Minibinder variants against an archaeal translation initiation factor 5A-like protein

The site on this target, an archaeal translation initiation factor 5A-like N-terminal domain-containing protein, posed a problem of mixed chemistry. Hydrophobic side chains lay along its strands among lysines and an arginine, beside a loop rich in basic residues. Any binder had to cover the nonpolar surface without stranding charges or backbone groups away from water.

Target sequence: MKKSAKEIKKDDEILVAGKKCKVLGIEISDIGKHGKSKVRLELLTPENEKLVIIRPDDYPFEVV

Starting design, an 86-residue helical minibinder: SDEELIDLIDDDFLDFIVSLIFEAKQFSIKQLVNEFKIAPSYFNDFKRIIRSKRAYRYLKRKAYKKLKSKKLRRYFDELVRVVRSQ

Backbone model:
Amino acid sequence: MKKSAKEIKKDDEILVAGKKCKVLGIEISDIGKHGKSKVRLELLTPENEKLVIIRPDDYPFEVV
Amino acid sequence: SDEELIDLIDDDFLDFIVSLIFEAKQFSIKQLVNEFKIAPSYFNDFKRIIRSKRAYRYLKRKAYKKLKSKKLRRYFDELVRVVRSQ
């Protein structure tokens, strides 16, 4: 199942470069002065490491 | 023009690039290029920027301000090198 970055919710599990990561938190910025927004995701990797990623709000993730 | 390319380097673009570099701690640069390509407008803008001497110098200066360690800066340089080779 695919969701855009802005549709991701806490506790979703998403693939990032082939790794299944659990979403610990999500922050969506206000749209900038030029109509862009960004999504900041705090993730937990299968190795139990925190990973923070930033993607455009329309970036597609595979939700598993 | 170089000025048009520099205008593409806004905060959202920088934050996405810098995010990819932090992810290099856990993924190879090749995997991260594949992730980058999923955002094709940013990837195409990045390719145009790194072909220009002046725009690339501006991007590098801005990115290096956020990438404080030599290791992170080496990841950025490697990302540029890999994308240039494609």
């Amino acid at each position: 199942m695919k969701k855009s970055a802005k549709e991701i919710k806490k506790d979703d599990e998403i693939l990032v470069a082939g790794k299944k990561c659990k979403v610990l938190g999500i922050e969506i910025s206000d749209i900038g002065k030029h109509g862009k927004s960004k999504v900041r995701l705090e993730l937990l990797t299968p190795e139990n490491e925190k990973l923070v990623i930033i993607r455009p709000d329309d970036y597609p993730f595979e939700v598993v | 023009s170089d000025e048009e390319l520099i205008d593409l380097i806004d905060d959202d673009f920088l934050d996405f690039i810098v995010s990819l570099i932090f992810e290099a701690k856990q993924f190879s640069i090749k995997q991260l290029v594949n992730e980058f390509k999923i955002a094709p407008s940013y990837f195409n803008d990045f390719k145009r920027i790194i072909r220009s001497k002046r725009a690339y110098r501006y991007l590098k200066r801005k990115a290096y301000k956020k990438l404080k360690s030599k290791k992170l800066r080496r990841y950025f340089d490697e990302l540029v090198r890999v994308v240039r080779s494609q």

All structures and outcomes here were computed, and none was confirmed by experiment. Each mutant was made from, and compared with, the best design up to that point, called the reference.

1. Lysine in place of Leu8 gave a predicted gain, and this mutant became the reference. Neither side chain, on the binder's first helix, made a lasting contact with the target. Lysine may have suited an exposed position better than leucine, but the interface itself offered no explanation.

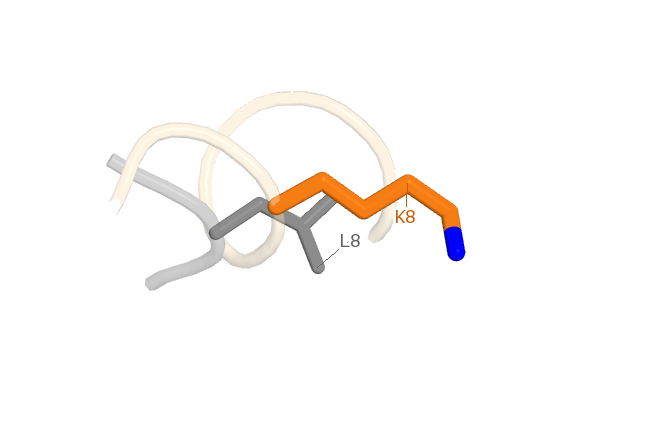
Lysine (new, orange) in place of Leu8 (old, gray); target residues, blue in the close-ups, were too distant to be drawn here. Each close-up shows one of several predicted models, with close polar atoms joined by dashes; a bond that most other predictions lack is treated as absent in the text.

2. Glutamate in place of Asp15 was predicted to weaken binding greatly. From the second helix, the aspartate lay against target Lys38 and Ile54 and formed a salt bridge with the lysine. Glutamate kept all of these contacts, so they did not account for the loss. Perhaps the extra methylene allowed the same pairing only with poorer geometry.

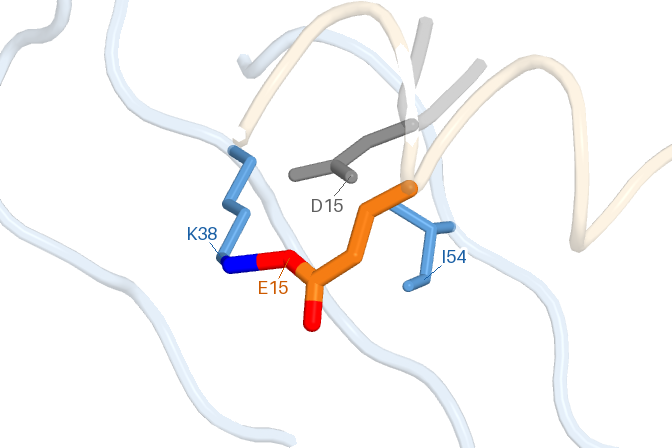
Glutamate in place of Asp15, with target Lys38 and Ile54.

3. Arginine in place of Phe16 brought a large predicted loss. The phenylalanine, also on the second helix, had rested on target Arg55 and Pro56, whereas the mutant could not be placed reliably on the target. An aromatic ring sits well against proline and the flank of an arginine, and the mutation probably traded that fit for repulsion between like charges.

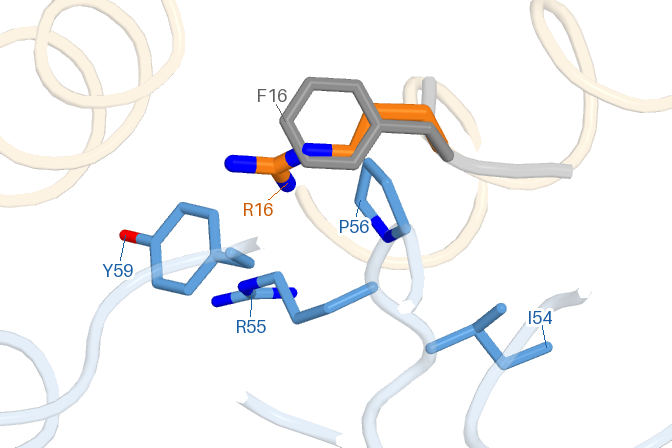
Arginine in place of Phe16, with target Ile54, Arg55, Pro56 and Tyr59.

4. With tryptophan in place of Leu20 and phenylalanine in place of Glu23, the mutant was expected to be a much weaker binder. On the second helix, Leu20 had only grazed target Arg55, while Glu23 had formed a salt bridge with it and leaned on target Ile53. No dependable binding arrangement emerged afterwards. Either the missing acid or the bulk of two rings a helical turn apart could have been responsible.

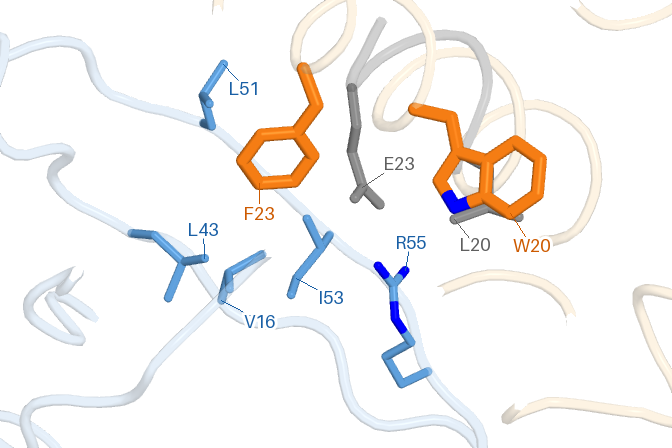
Tryptophan in place of Leu20 and phenylalanine in place of Glu23, with target Val16, Leu43, Leu51, Ile53 and Arg55.

5. Tryptophan in place of Asp15 was expected to reduce affinity sharply. The indole still touched target Ile54, but both the packing and the salt bridge with target Lys38 disappeared. Taken with the glutamate mutant, this suggested that the position needed a side chain that was short as well as acidic.

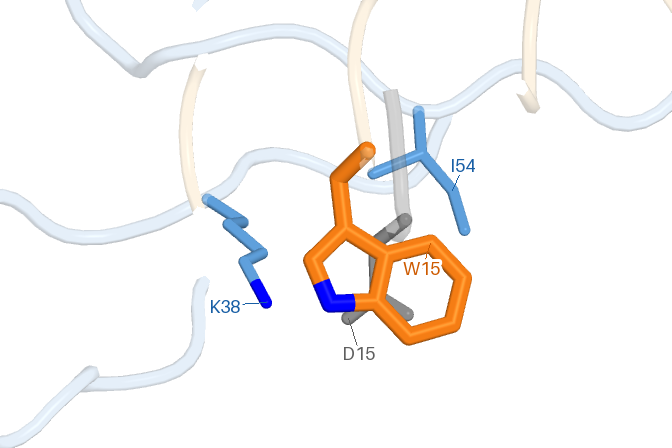
Tryptophan in place of Asp15, with target Lys38 and Ile54.

6. Leucine in place of Phe27 was predicted to be harmful. From the loop after the second helix, the phenylalanine had spanned target Val16, Ala17, Lys19 and Leu51, of which leucine reached only Ala17. A new contact between binder Phe16 and target Tyr59 did not make up the difference. Hydrophobicity alone seemed insufficient here, since covering the patch took the breadth of the ring.

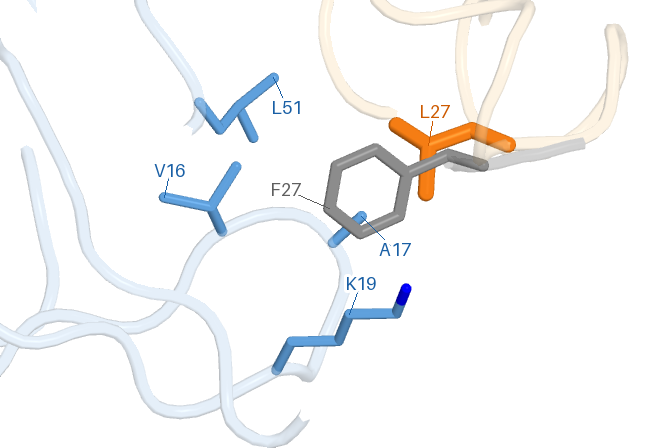
Leucine in place of Phe27, with target Val16, Ala17, Lys19 and Leu51.

7. A large predicted loss followed from glutamate in place of Leu20. Leucine had made only marginal contact with target Arg55, and although an acid might have paired with that arginine, the modelled complex became uncertain. So slight a contact hardly explained the result. The leucine may have supported the binder's fold, or a new charge close to binder Glu23 may have been costly.

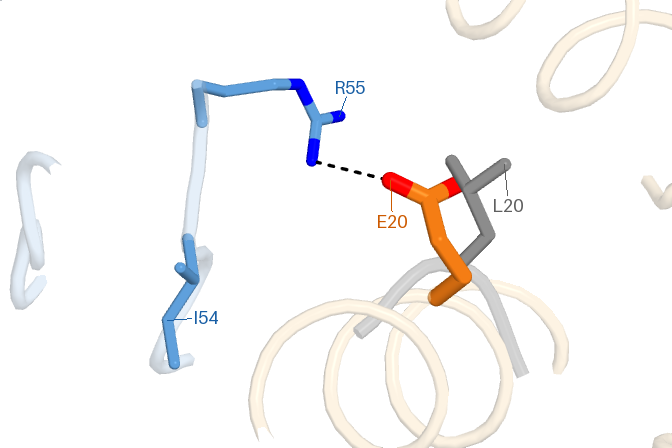
Glutamate in place of Leu20, with target Ile54 and Arg55.

8. Arginine in place of Phe22 was predicted to strengthen binding greatly, and it joined Lys8 in the reference. Neither residue at this second-helix position engaged the target consistently. Binder Phe16 picked up a contact with target Tyr59, but that had also happened in mutant 6, which fared worse. The cause remained unclear, though an indirect effect on how the binder's helices sat together was plausible.

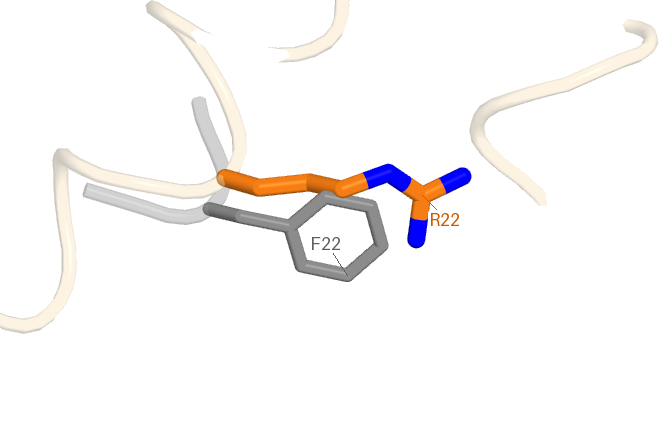
Arginine in place of Phe22, with no target residue near enough to be drawn.

9. Aspartate in place of Tyr42 was predicted to be harmless but offered no advantage, so the reference stayed. On the fourth helix, the tyrosine had lain against target Pro56, and the aspartate formed a salt bridge with target Lys36 instead. A nonpolar contact had apparently been exchanged for an ionic one of similar worth.

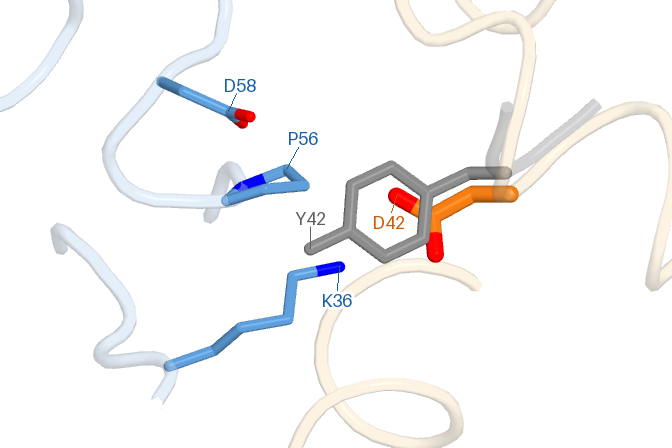
Aspartate in place of Tyr42, with target Lys36, Pro56 and Asp58.

10. Valine in place of Phe16, together with phenylalanine in place of Ile38, was expected to reduce affinity substantially. Valine retained target Arg55 and Pro56 and added Ile54, but no longer reached Tyr59. On the third helix, the new phenylalanine kept target Pro60 and likewise let go of Tyr59. Elsewhere, binder Asp7 gained a backbone hydrogen bond to target His34. Two starting contacts absent from the current reference also returned: the salt bridge from binder Asp12 to target Lys38, and the packing of binder Asp15 on target Ile54. Poorer coverage of the tyrosine, or valine's low helix propensity, may have outweighed these additions, but neither mutation was tested alone.

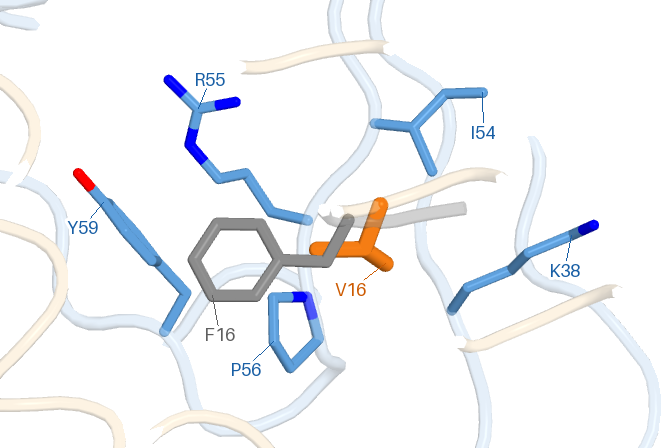
Valine in place of Phe16, with target Lys38, Ile54, Arg55, Pro56 and Tyr59.

11. The mutant with asparagine in place of Asp10 was expected to be a weaker binder. The aspartate, in the loop between the first two helices, had rested against target His34. Asparagine held no persistent contact, although binder Asp12 regained its salt bridge to target Lys38. Since the two side chains are nearly the same size, the negative charge was probably what kept this position near the target's basic loop.

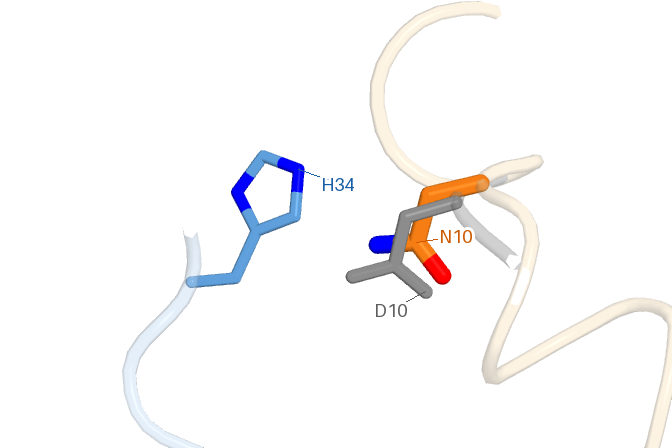
Asparagine in place of Asp10, with target His34.

12. Tyrosine in place of Glu23 and glutamine in place of Tyr42 were jointly predicted to be very harmful. Glu23 had contacted target Ile53 and paired with Arg55, and Tyr42 had covered target Pro56, but the mutant had no trustworthy docked structure. Suspicion fell mainly on position 23, because position 42 had already tolerated losing its ring, and mutant 4 had also replaced this acid with an aromatic residue. The double mutation could not prove that reading.

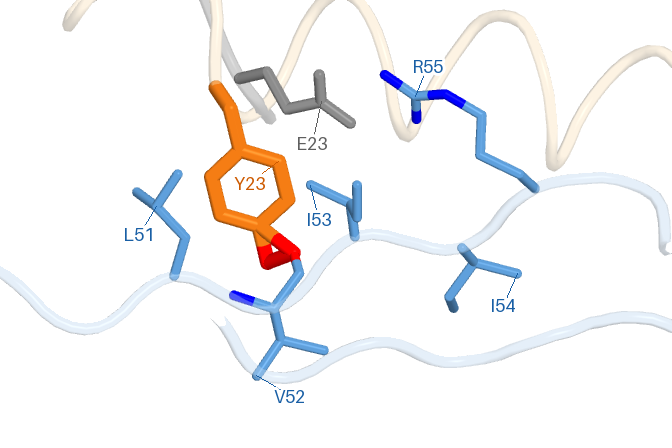
Tyrosine in place of Glu23, with the target strand from Leu51 to Arg55.

13. Leucine in place of Gln26, combined with tryptophan in place of Glu35, produced a large predicted loss. Gln26, at the end of the second helix, had only brushed target Lys19, Thr45, Glu49, Lys50 and Leu51. Glu35 on the third helix had been far more engaged, lying against target Ala17, hydrogen bonding to its backbone, and bonding to target Tyr59 through both side chain and backbone. The mutant's position on the target was unresolved. Tryptophan cannot accept hydrogen bonds as a carboxylate does, which made it the likelier cause, though the leucine could have contributed.

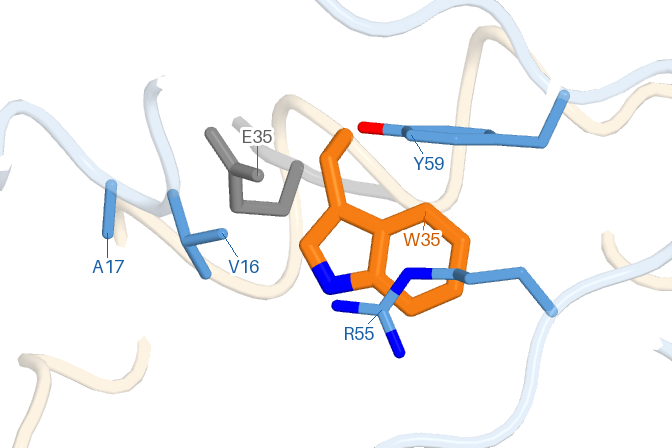
Tryptophan in place of Glu35, with target Val16, Ala17, Arg55 and Tyr59.

14. Glutamate in place of Ser19 and lysine in place of Ile38 were together predicted to weaken binding severely. The serine, in the middle of the second helix, had hydrogen bonded to the backbone of target Ile54. Glutamate still touched that residue but lost the bond, and binder Phe16 lost contact with target Arg55. The new lysine lay on target Tyr59 and Pro60, as isoleucine had. The contacts therefore pointed to position 19, where a long acid seemed a poor substitute for a small hydroxyl.

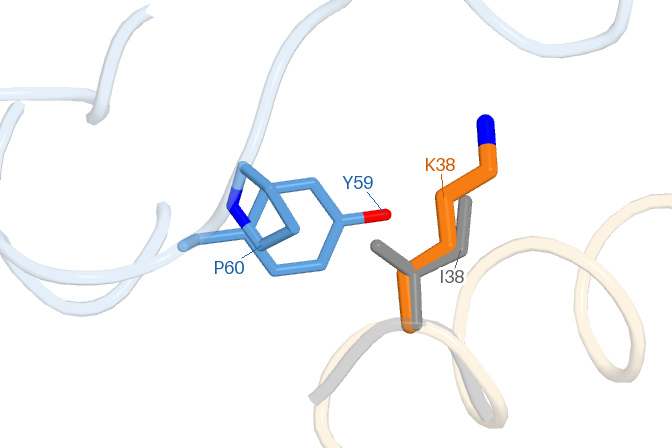
Lysine in place of binder Ile38, with target Tyr59 and Pro60.

15. Combining glutamate in place of Asp15 with leucine in place of Phe27 gave what was expected to be a far weaker binder. In the reference, Asp15 paired with target Lys38 while Phe27 covered target Val16, Ala17, Lys19 and Leu51. With both changed, no convincing complex was modelled. Each mutation had been unfavorable alone, and together they presumably loosened two well-separated parts of the interface.

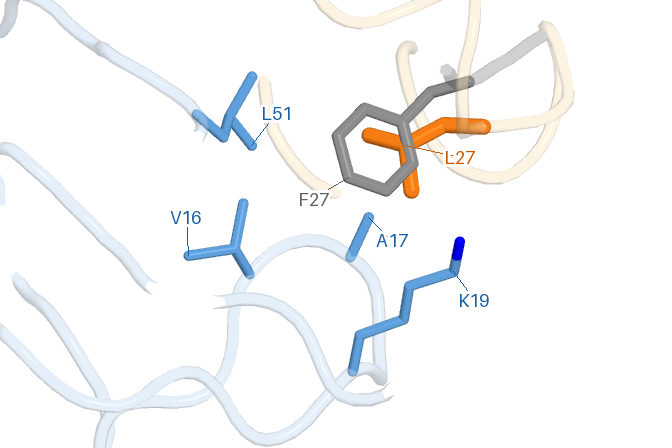
Leucine in place of Phe27, with target Val16, Ala17, Lys19 and Leu51.

16. Phenylalanine in place of Ser19 was expected to reduce affinity greatly. The serine had sat against target Ile54 and bonded to its backbone, but the mutant found no well-defined placement. A phenyl ring could not make that bond and probably held the helix away from the strand, which agreed with the reading of mutant 14.

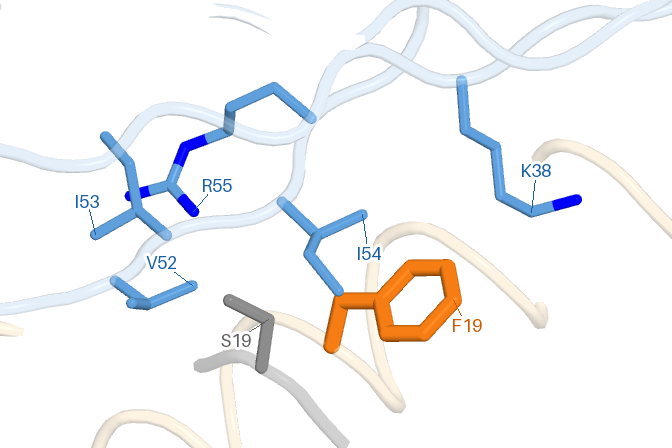
Phenylalanine in place of Ser19, with target Lys38, Val52, Ile53, Ile54 and Arg55.

17. Serine in place of Asp7 left predicted binding about the same and was not carried forward. Neither the reference's aspartate nor the serine kept a stable contact with the target, so this first-helix position appeared to accept either small polar side chain.

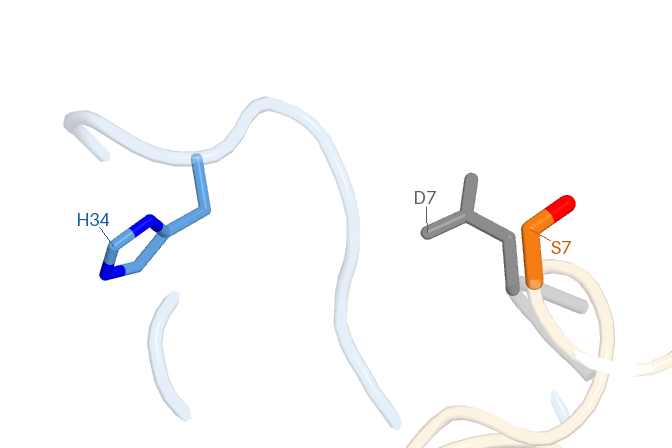
Serine in place of Asp7, with target His34.

18. Serine in place of Lys30 was predicted to be neutral, and the reference was retained. This third-helix position lay away from the target before and after the mutation, which probably explained why removing a long, charged side chain mattered so little.

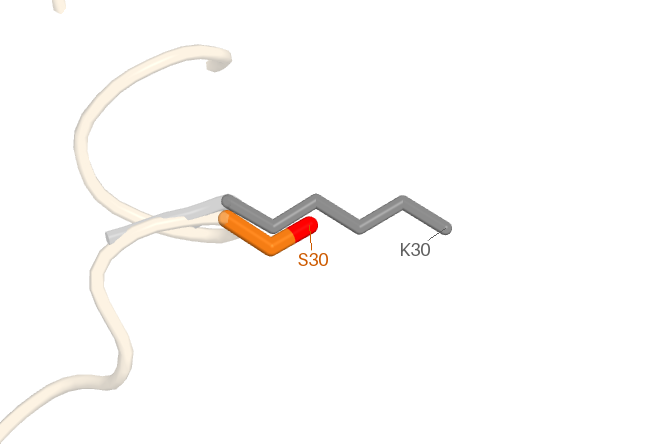
Serine in place of Lys30, with no target residue near enough to be drawn.

19. Asparagine in place of Asp12, along with lysine in place of Ile38, was expected to enhance affinity, and both entered the reference. Early in the second helix, Asp12 had only skimmed target Gly32, Lys36 and Lys38. Asparagine hydrogen bonded to the backbone of target Lys36 and settled against target Lys38, perhaps because its amide can donate a bond that a carboxylate cannot. The binder's own new Lys38 preserved the contacts with target Tyr59 and Pro60, presumably through its aliphatic stem. Binder Asp7 gained a backbone hydrogen bond to target His34 and binder Asp15 regained target Ile54, while binder Phe16 lost target Tyr59. The credit belonged to the pair, although the lysine's presence here further implicated Glu19 in mutant 14.

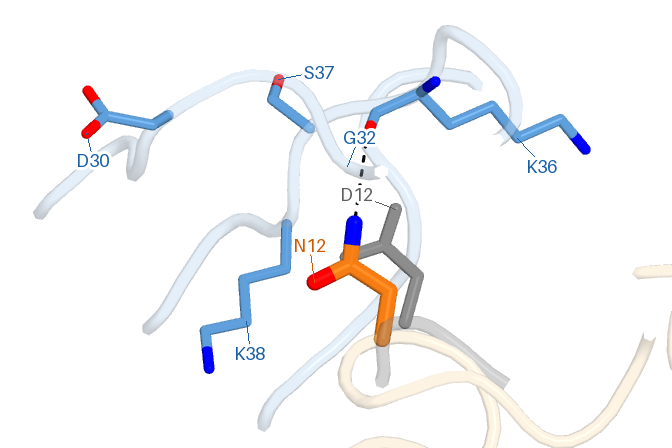
Asparagine in place of Asp12, with target Asp30, Gly32, Lys36, Ser37 and Lys38.

The best design overall was mutant 19, which carried lysine in place of Leu8, asparagine in place of Asp12, arginine in place of Phe22 and lysine in place of Ile38. Its interface was modelled with confidence, and it was expected to be a much stronger binder than the starting design.

Final sequence: SDEELIDKIDDNFLDFIVSLIREAKQFSIKQLVNEFKKAPSYFNDFKRIIRSKRAYRYLKRKAYKKLKSKKLRRYFDELVRVVRSQ

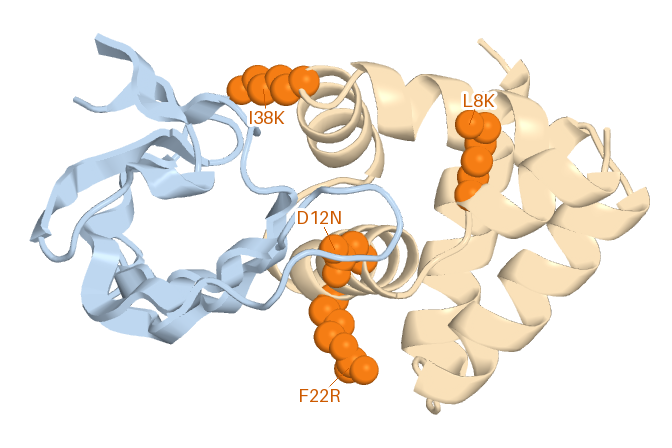
The whole final complex, with the target in pale blue, the binder in pale orange and the side chains that differ from the start as orange spheres.

The predictions favored a binder that laid its second helix along the target strand from Ile53 to Pro56, with closely fitted side chains. The best-supported were a short acid at binder position 15 for target Lys38, an aromatic ring at 16 for target Arg55 and Pro56, and a small hydroxyl at 19 for the backbone of target Ile54. In the flanking loops, they favored an acid at 10 beside target His34 and a broad ring at 27 over the patch around target Val16 and Leu51. Evidence from paired mutations alone supported an amide at 12 for the backbone of target Lys36, glutamate at 23 for target Arg55, and glutamate at 35 for target Ala17 and Tyr59.

Away from the main contacts, the predictions preferred basic residues to the original hydrophobic ones at binder positions 8 and 22, and leucine to glutamate at 20. Positions 7, 30 and 42 tolerated the single mutations tried, and either isoleucine or lysine at 38 could cover target Tyr59 and Pro60. The changes to avoid, on this computed evidence, were larger side chains at 15 or 19, loss of the rings at 16 or 27, aromatic replacements for the acids at 23 or 35, and acids added at 19 or 20, however inviting the target's positive charge might look.